The target is the ferrous iron transporter FeoA-like domain-containing protein.

Target sequence: MKLEDMKCGDTATVVTVSGSGQLRKRVLDLGLTRGTEVKMIRIAPLGDPVEIELRGYRLTVRKTEASVIELENLVSASDRTESGEAAL

Starting antibody Fv, with heavy (HC) and light (LC) chains each numbered sequentially: VH: QVQLVQSGAEVKKPGASVKVSCKGSGYTFTEYDIHWVRQAPGQRLEWIGEITDNIGETYYNQKFKGRVTLTVDISASTAYMELSSLRSEDTAVYYCARDSVFARISIPIVVWGQGTLVTVSS VL: DVVMTQSPLSLPVTPGEPASISCRSSQSLPAVWGIYLLNWYLQKPGQSPQLLIYGASNRFSGVPDRFSGSGSGTDFTLKISRVEAEDVGVYYCMQGRAVPYTFGQGTKVEIK

Folding the sequences together gives this model.
């Protein structure tokens, strides 16, 4: 699944950045490398840009950049809230 | 122009709760987070927490977790901070503040409200 | 929690003279694209704090160029090249890198 598919409050881990060339290099330079945990903070009304949290800071990402970031271990905000953490 | 306007001063007794409002104007409310910060007399500024104005997700300073609740009313462009089980040491000016984005990086606590004095006395 | 320590805590200055305020963090504050998430605020008497410097060294809009910020890692400095009467108040540093965000004790700048 891709970063652009995340909803606000979702968390996931970066698997890879697809494609090649300067778009891929730019995305990797943003710190979106394999194993990075990301959280979707905000999605602008038109879906572009989005704000994510990674490594303790927040970063604005364009939709074209989000479309090439492949993720694993997606956890939705509702699943975290409905799981054991909120019940404790 | 961007403004954050807070509710008026409050006087409370120990054990009571207070709810302070912060109305944002001059910007699209859901595009930014609201932070809450307090300043007791003669003390440093202290971060209480943050709420995302789009979905109401909260981040709390653990010092206040269990006593503070941050909420938003998107239709009113207003954020709220409720502090319960008040004690005399909670007497402070309570500020809301908004973040901003510079060069794709979010900078917290850029625009400040005017402050709300909460006095807790027996 | 990251503890922010300012010095001096009180700074009487003569108008027209320079002033310098130090802010140290108890932990290194990793940069983000060369930007340290360290802000400086001025709280004038009876007012809300106002942002002067963001990202350790960037002046906020409308802030006079006599204010400058510098530093990296754990050590940050605010300088006022020529203090004016309107600069009196309490100056705070704040780190916005690690939750909870934390402020320094404040430095009271006043005219002597």
């Amino acid at each position: 699944m891709k970063l652009e598919d995340m909803k606000c409050g979702d968390t996931a881990t970066v698997v890879t950045v697809s494609g090649s060339g300067q778009l891929r290099k730019r995305v990797l330079d943003l710190g979106l490398t394999r194993g990075t945990e990301v959280k979707m903070i905000r999605i602008a009304p038109l879906g572009d840009p989005v704000e994510i949290e990674l490594r303790g800071y927040r970063l604005t990402v364009r939709k074209t950049e989000a479309s090439v970031i492949e993720l694993e271990n997606l956890v939705s905000a509702s699943d975290r809230t409905e799981s054991g953490e909120a019940a404790l | 122009q961007v403004q954050l306007v807070q509710s008026g001063a409050e006087v409370k007794k120990p054990g009571a709760s207070v709810k302070v409002s912060c109305k944002g104007s001059g910007y699209t409310f859901t595009e930014y987070d609201i932070h809450w910060v307090r300043q007791a007399p003669g003390q440093r500024l202290e971060w209480i927490g943050e709420i995302t104005d789009n979905i109401g997700e909260t981040y709390y300073n653990q010092k206040f977790k269990g006593r503070v609740t941050l909420t938003v009313d998107i239709s009113a462009s207003t954020a709220y901070m409720e502090l319960s089980s008040l004690r005399s040491e909670d007497t402070a000016v309570y500020y809301c503040a908004r973040d901003s984005v510079f060069a794709r990086i979010s900078i917290p606590i850029v625009v400040w409200g005017q402050g709300t004095l909460v006095t807790v006395s027996s | 929690d990251v503890v922010m320590t300012q010095s001096p805590l009180s700074l009487p200055v003569t108008p027209g003279e320079p002033a310098s305020i130090s802010c140290r963090s108890s932990q290194s504050l990793p940069a983000v694209w060369g930007i340290y998430l360290l802000n400086w605020y001025l709280q004038k008497p009876g007012q809300s704090p106002q942002l002067l410097i963001y990202g350790a060294s960037n002046r906020f809009s409308g802030v006079p160029d006599r204010f400058s910020g510098s530093g990296s890692g754990t050590d940050f400095t605010l300088k006022i090249s020529r203090v004016e009467a309107e600069d009196v108040g309490v100056y705070y540093c704040m780190q916005g890198r690690a939750v909870p965000y934390t402020f320094g004790q404040g430095t009271k700048v006043e005219i002597k």

All structures here are predicted, and the binding outcomes are computed from them rather than measured.

HC E50D + HC S106E leaves the binder's predicted hold on the target looser than in the starting design. Originally, HC Glu50 forms a salt bridge with target Arg58, while HC Ser106 hydrogen-bonds to target Glu51 and pairs backbones with Arg58. The variant cannot be placed reliably, so the part each substitution plays is unclear.

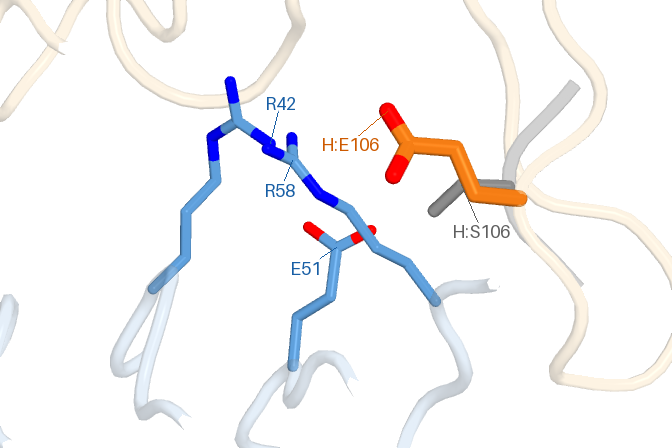
HC S106E near target Arg42, Glu51 and Arg58, with the old side chain gray, the new one orange and target residues blue. In every panel, a dashed line is a polar contact in that particular model; the description keeps to bonds found in a majority of the models.

Modeling suggests that, with HC S106E alone, the binder loses affinity. Again no dependable pose emerges. Replacing a hydroxyl bonded to target Glu51 with a carboxylate probably sets like charges against each other.

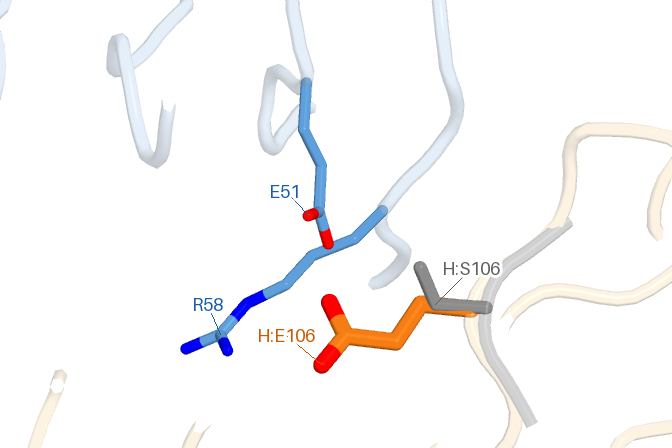
HC S106E beside target Glu51 and Arg58.

The model suggests that HC D33Y + LC L37Y leaves affinity lower than before. In the incumbent, HC Asp33 forms salt bridges with target Arg42 and Arg58, whereas LC Leu37 only grazes target Tyr57. Losing the acid is the likelier cause, although the substitutions are not separated and the new binding mode is uncertain.

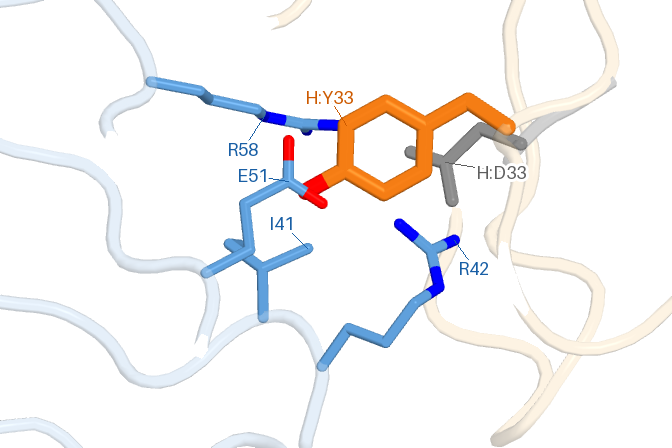
HC D33Y, overlaid on the earlier design's pose, with target Arg42, Glu51 and Arg58.

Within the binder, HC A103G + HC S106R increases predicted affinity, and this design becomes the incumbent. HC position 103 makes no lasting contact as alanine or glycine. HC Arg106 keeps the backbone bond to target Arg58 and now lies against target Glu51, forming a salt bridge. Its longer reach may outweigh the nearby positive charges of target Arg42 and Arg58, though the glycine could also contribute. Meanwhile, LC Trp33 loses contact with target Asp29 and Leu59.

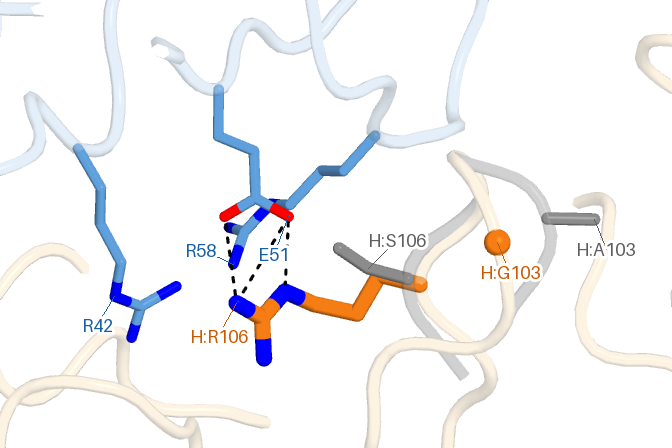
HC A103G + HC S106R with target Arg42, Glu51 and Arg58.

HC R104W leaves the modeled hold far looser than the incumbent's. HC Arg104 rests on target Leu59, hydrogen-bonds to the backbone of Thr60 and pairs with Glu65. The tryptophan design has no trustworthy pose, but a rigid, neutral ring presumably cannot reproduce arginine's polar contacts.

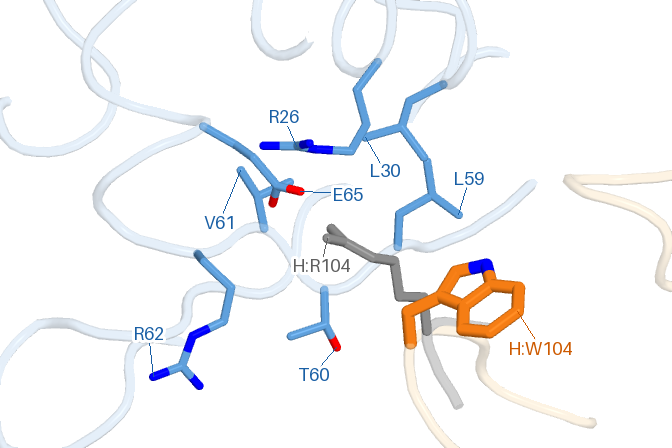
HC R104W among target Leu59, Thr60 and Glu65.

Modeling suggests that, upon HC D33F + LC W33Y, the binder loses much of its affinity. Phenylalanine removes the charge that HC Asp33 offers target Arg42 and Arg58, and tyrosine shrinks the ring that LC Trp33 sets against target Leu30. Either could matter, and the complex is too uncertain to show which.

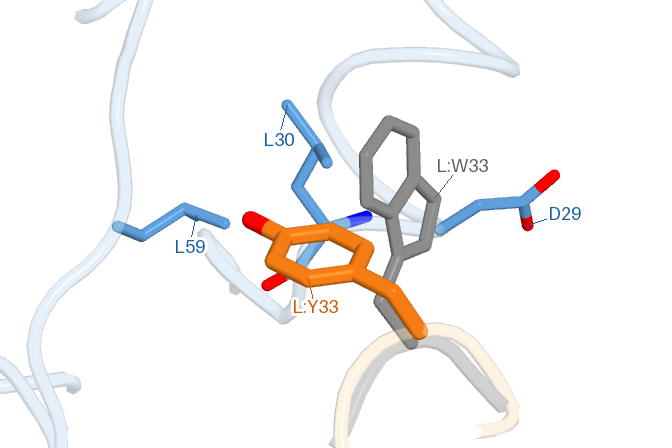
LC W33Y, overlaid on the earlier design's pose, with target Asp29, Leu30 and Leu59.

The model suggests that LC V99R leaves affinity far higher than before, and the substitution is carried forward. Valine at this CDR-L3 position has no steady partner, whereas arginine reaches target Glu53 to form a salt bridge. Engaging this acid apparently more than repays both the proximity of target Arg58 and the loss of that residue's bridge to HC Glu50.

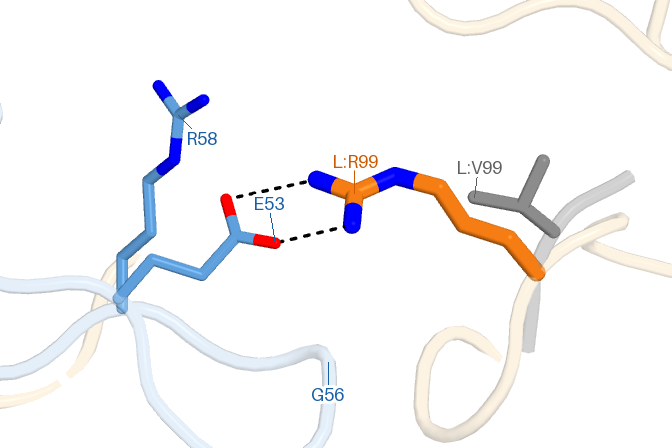
LC V99R with target Glu53, Gly56 and Arg58.

Within the binder, HC I105R + HC R106A decreases predicted affinity. HC position 105 only brushes the target with either side chain. HC Ala106 still meets target Arg58 but no longer reaches Glu51, and LC Arg97 slips off target Tyr57. Uncovering Glu51 is a plausible cause, though the new charge at HC position 105 may share responsibility.

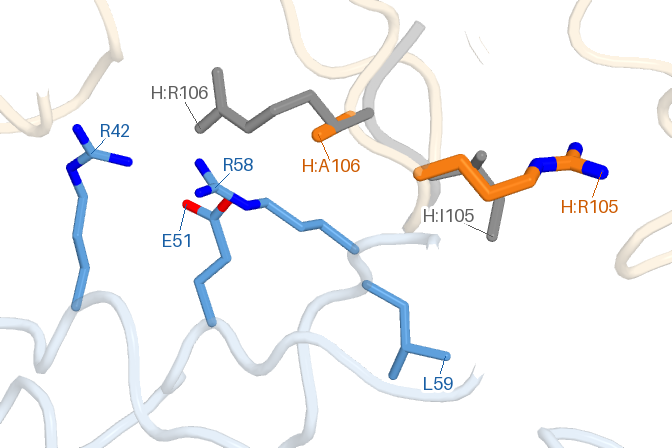
HC I105R + HC R106A with target Glu51, Arg58 and Leu59.

LC R99Y leaves the computed hold much looser than the incumbent's. Tyrosine gives up the salt bridge to target Glu53 and merely skims Arg58. HC Glu50 regains its bridge to target Arg58, while HC Thr52 loses its hydrogen bond there. Bulk seems a poor substitute for charge at this position.

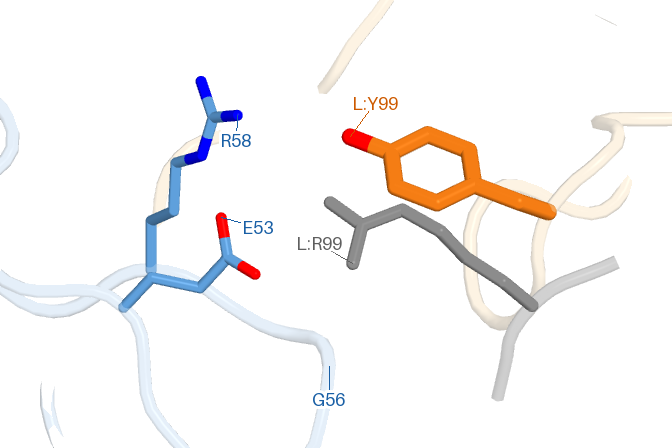
LC R99Y beside target Glu53 and Arg58.

Modeling suggests that, upon LC R97E, the binder loses affinity. LC Arg97 hydrogen-bonds to the backbone of target Arg55 and leans on Tyr57, but glutamate makes only glancing contact with target Arg55 and Gly56. It is shorter and cannot donate a hydrogen bond to a carbonyl, which may explain the decline.

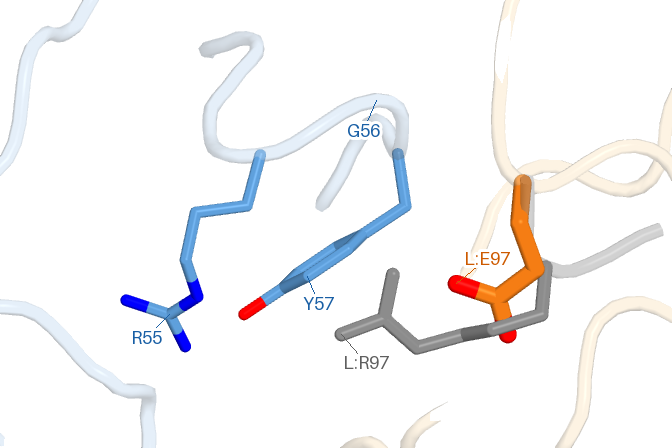
LC R97E with target Arg55, Gly56 and Tyr57.

The model suggests that LC R99H leaves affinity lower than before. The bridge to target Glu53 disappears, and no stable contact replaces it. Histidine, shorter than arginine and mostly neutral, probably lacks both the reach and the charge.

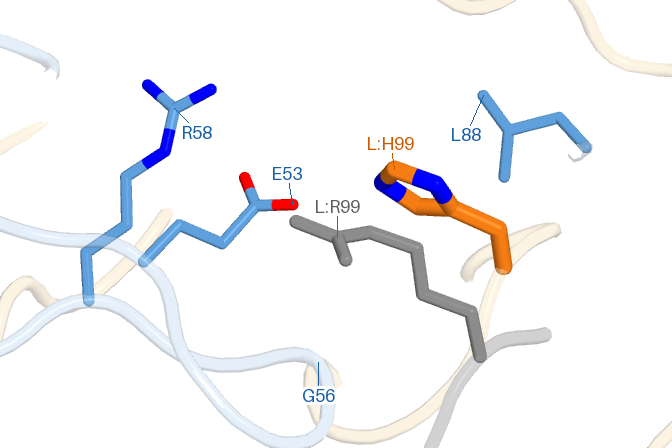
LC R99H near target Glu53, Gly56 and Arg58.

Within the binder, HC R104G decreases expected affinity. Glycine preserves the backbone pairing with target Thr60 but forfeits the side chain's hydrogen bond to it, the salt bridge with target Glu65 and the packing against Leu30. HC Ile105 settles onto target Leu59, apparently without making up the difference.

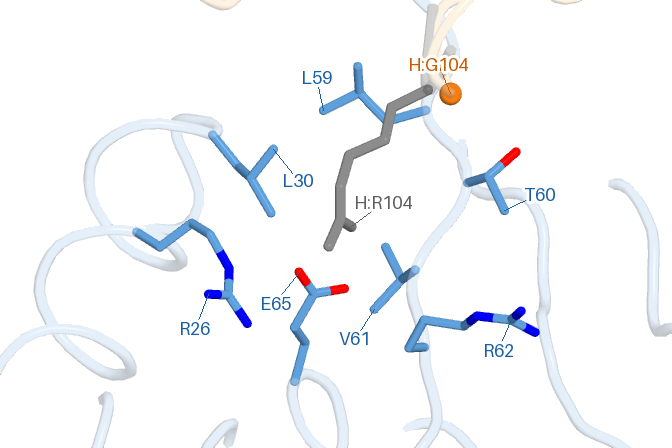
HC R104G with target Leu30, Thr60 and Glu65.

HC N54F + LC R99P leaves the predicted hold far looser than the incumbent's. The new side chains can supply neither the hydrogen bond from HC Asn54 to the backbone of target Ile41 nor the bridge from LC Arg99 to target Glu53. Proline may also distort its loop, but without a credible pose these causes cannot be separated.

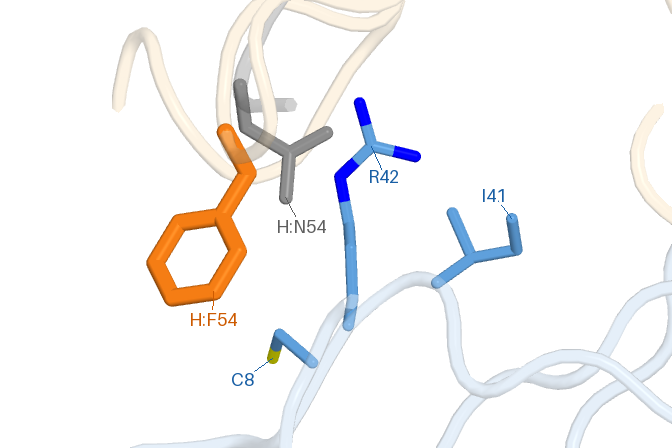
HC N54F beside target Cys8, Ile41 and Arg42.

Modeling suggests that, upon HC D53T, the binder gains affinity, making this design the incumbent. Despite its complementary charge, HC Asp53 scarcely meets target Arg42, whereas threonine hydrogen-bonds to it. Target Arg58 also recovers its bridge to HC Glu50 and gains a hydrogen bond with HC Tyr59. A well-placed hydroxyl seems worth more here than a poorly placed charge.

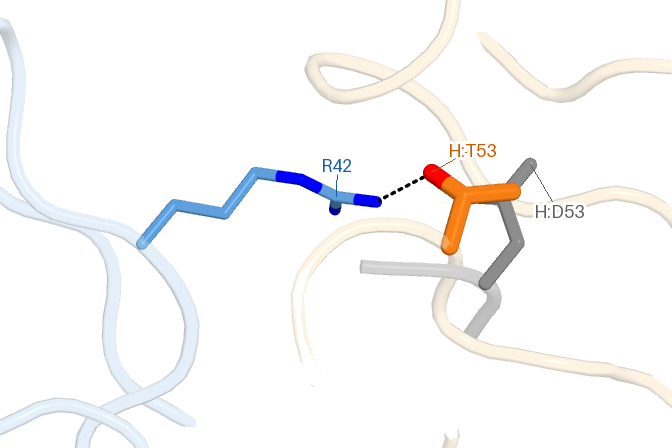
HC D53T beside target Arg42.

The model suggests that HC N54L + LC R97E leaves affinity far lower than before. HC Leu54 trades a hydrogen bond to the backbone of target Ile41 for packing against Arg42, and LC Glu97 loses the bond to target Arg55. The hydrogen bonds of HC Thr53 and HC Tyr59 also vanish. Since LC R97E alone costs less in an earlier incumbent, the leucine probably adds to the damage.

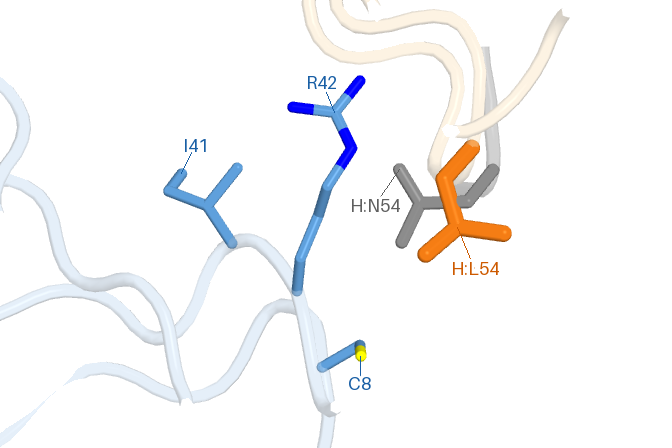
HC N54L with target Cys8, Ile41 and Arg42.

Within the binder, HC R106W does not appreciably alter predicted affinity, so the incumbent keeps its arginine. Tryptophan lacks the salt bridge to target Glu51 but still covers Glu51 and Arg58 and retains the backbone pairing. It adds packing against target Leu59 and a hydrogen bond to Thr60. Elsewhere, HC Asn54 rests against target Arg42, and HC Asp99 comes near the like charge of target Glu51. The even trade suggests that filling this site can serve as well as pairing charges.

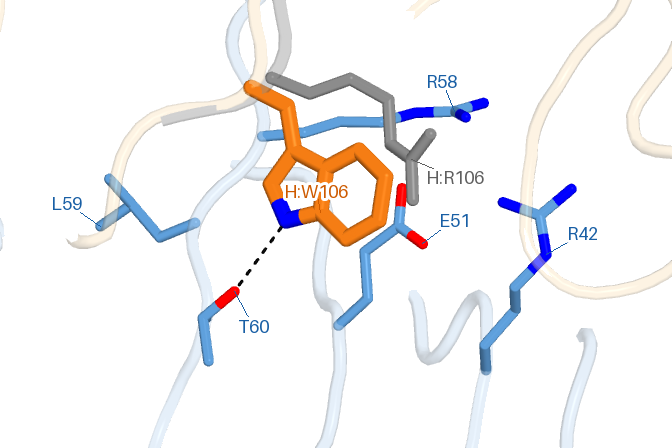
HC R106W among target Glu51, Arg58, Leu59 and Thr60.

The best design carries HC D53T + HC A103G + HC S106R + LC V99R. Its interface is modeled with confidence, and it is predicted to bind far better than the starting design.

Final sequence: VH: QVQLVQSGAEVKKPGASVKVSCKGSGYTFTEYDIHWVRQAPGQRLEWIGEITTNIGETYYNQKFKGRVTLTVDISASTAYMELSSLRSEDTAVYYCARDSVFGRIRIPIVVWGQGTLVTVSS VL: DVVMTQSPLSLPVTPGEPASISCRSSQSLPAVWGIYLLNWYLQKPGQSPQLLIYGASNRFSGVPDRFSGSGSGTDFTLKISRVEAEDVGVYYCMQGRARPYTFGQGTKVEIK

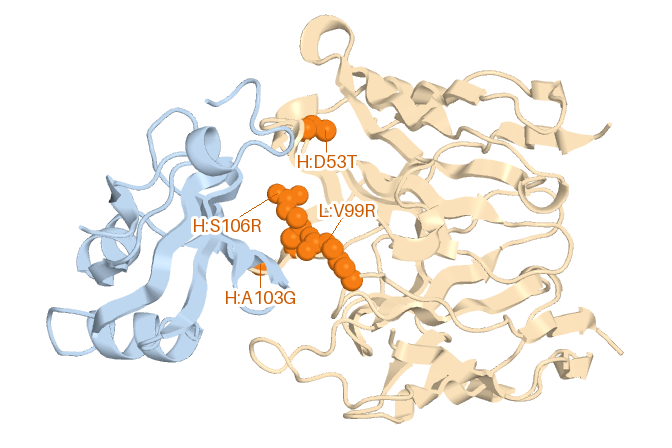
The final complex, with the target pale blue, the binder pale orange and side chains that differ from the start as orange spheres.

For this target, the predictions favor long, basic side chains that reach its acids: LC Arg99 for target Glu53 and HC Arg104 for target Glu65. At HC position 106 they favor a large residue, arginine or tryptophan, that covers target Glu51 while pairing backbones with Arg58. Target Arg42 and Arg58 appear best met by acids and hydroxyls, including HC Asp33 and HC Thr53. Hydrogen-bond donors at HC position 54 and LC position 97 suit the target backbone at Ile41 and Arg55, respectively.

The predictions disfavor glutamate at HC position 106 or LC position 97, and the neutral replacements tried for HC Arg104 and LC Arg99. Aromatic residues at HC position 33 and hydrophobic ones at HC position 54 also look unfavorable, although that evidence comes only from paired substitutions.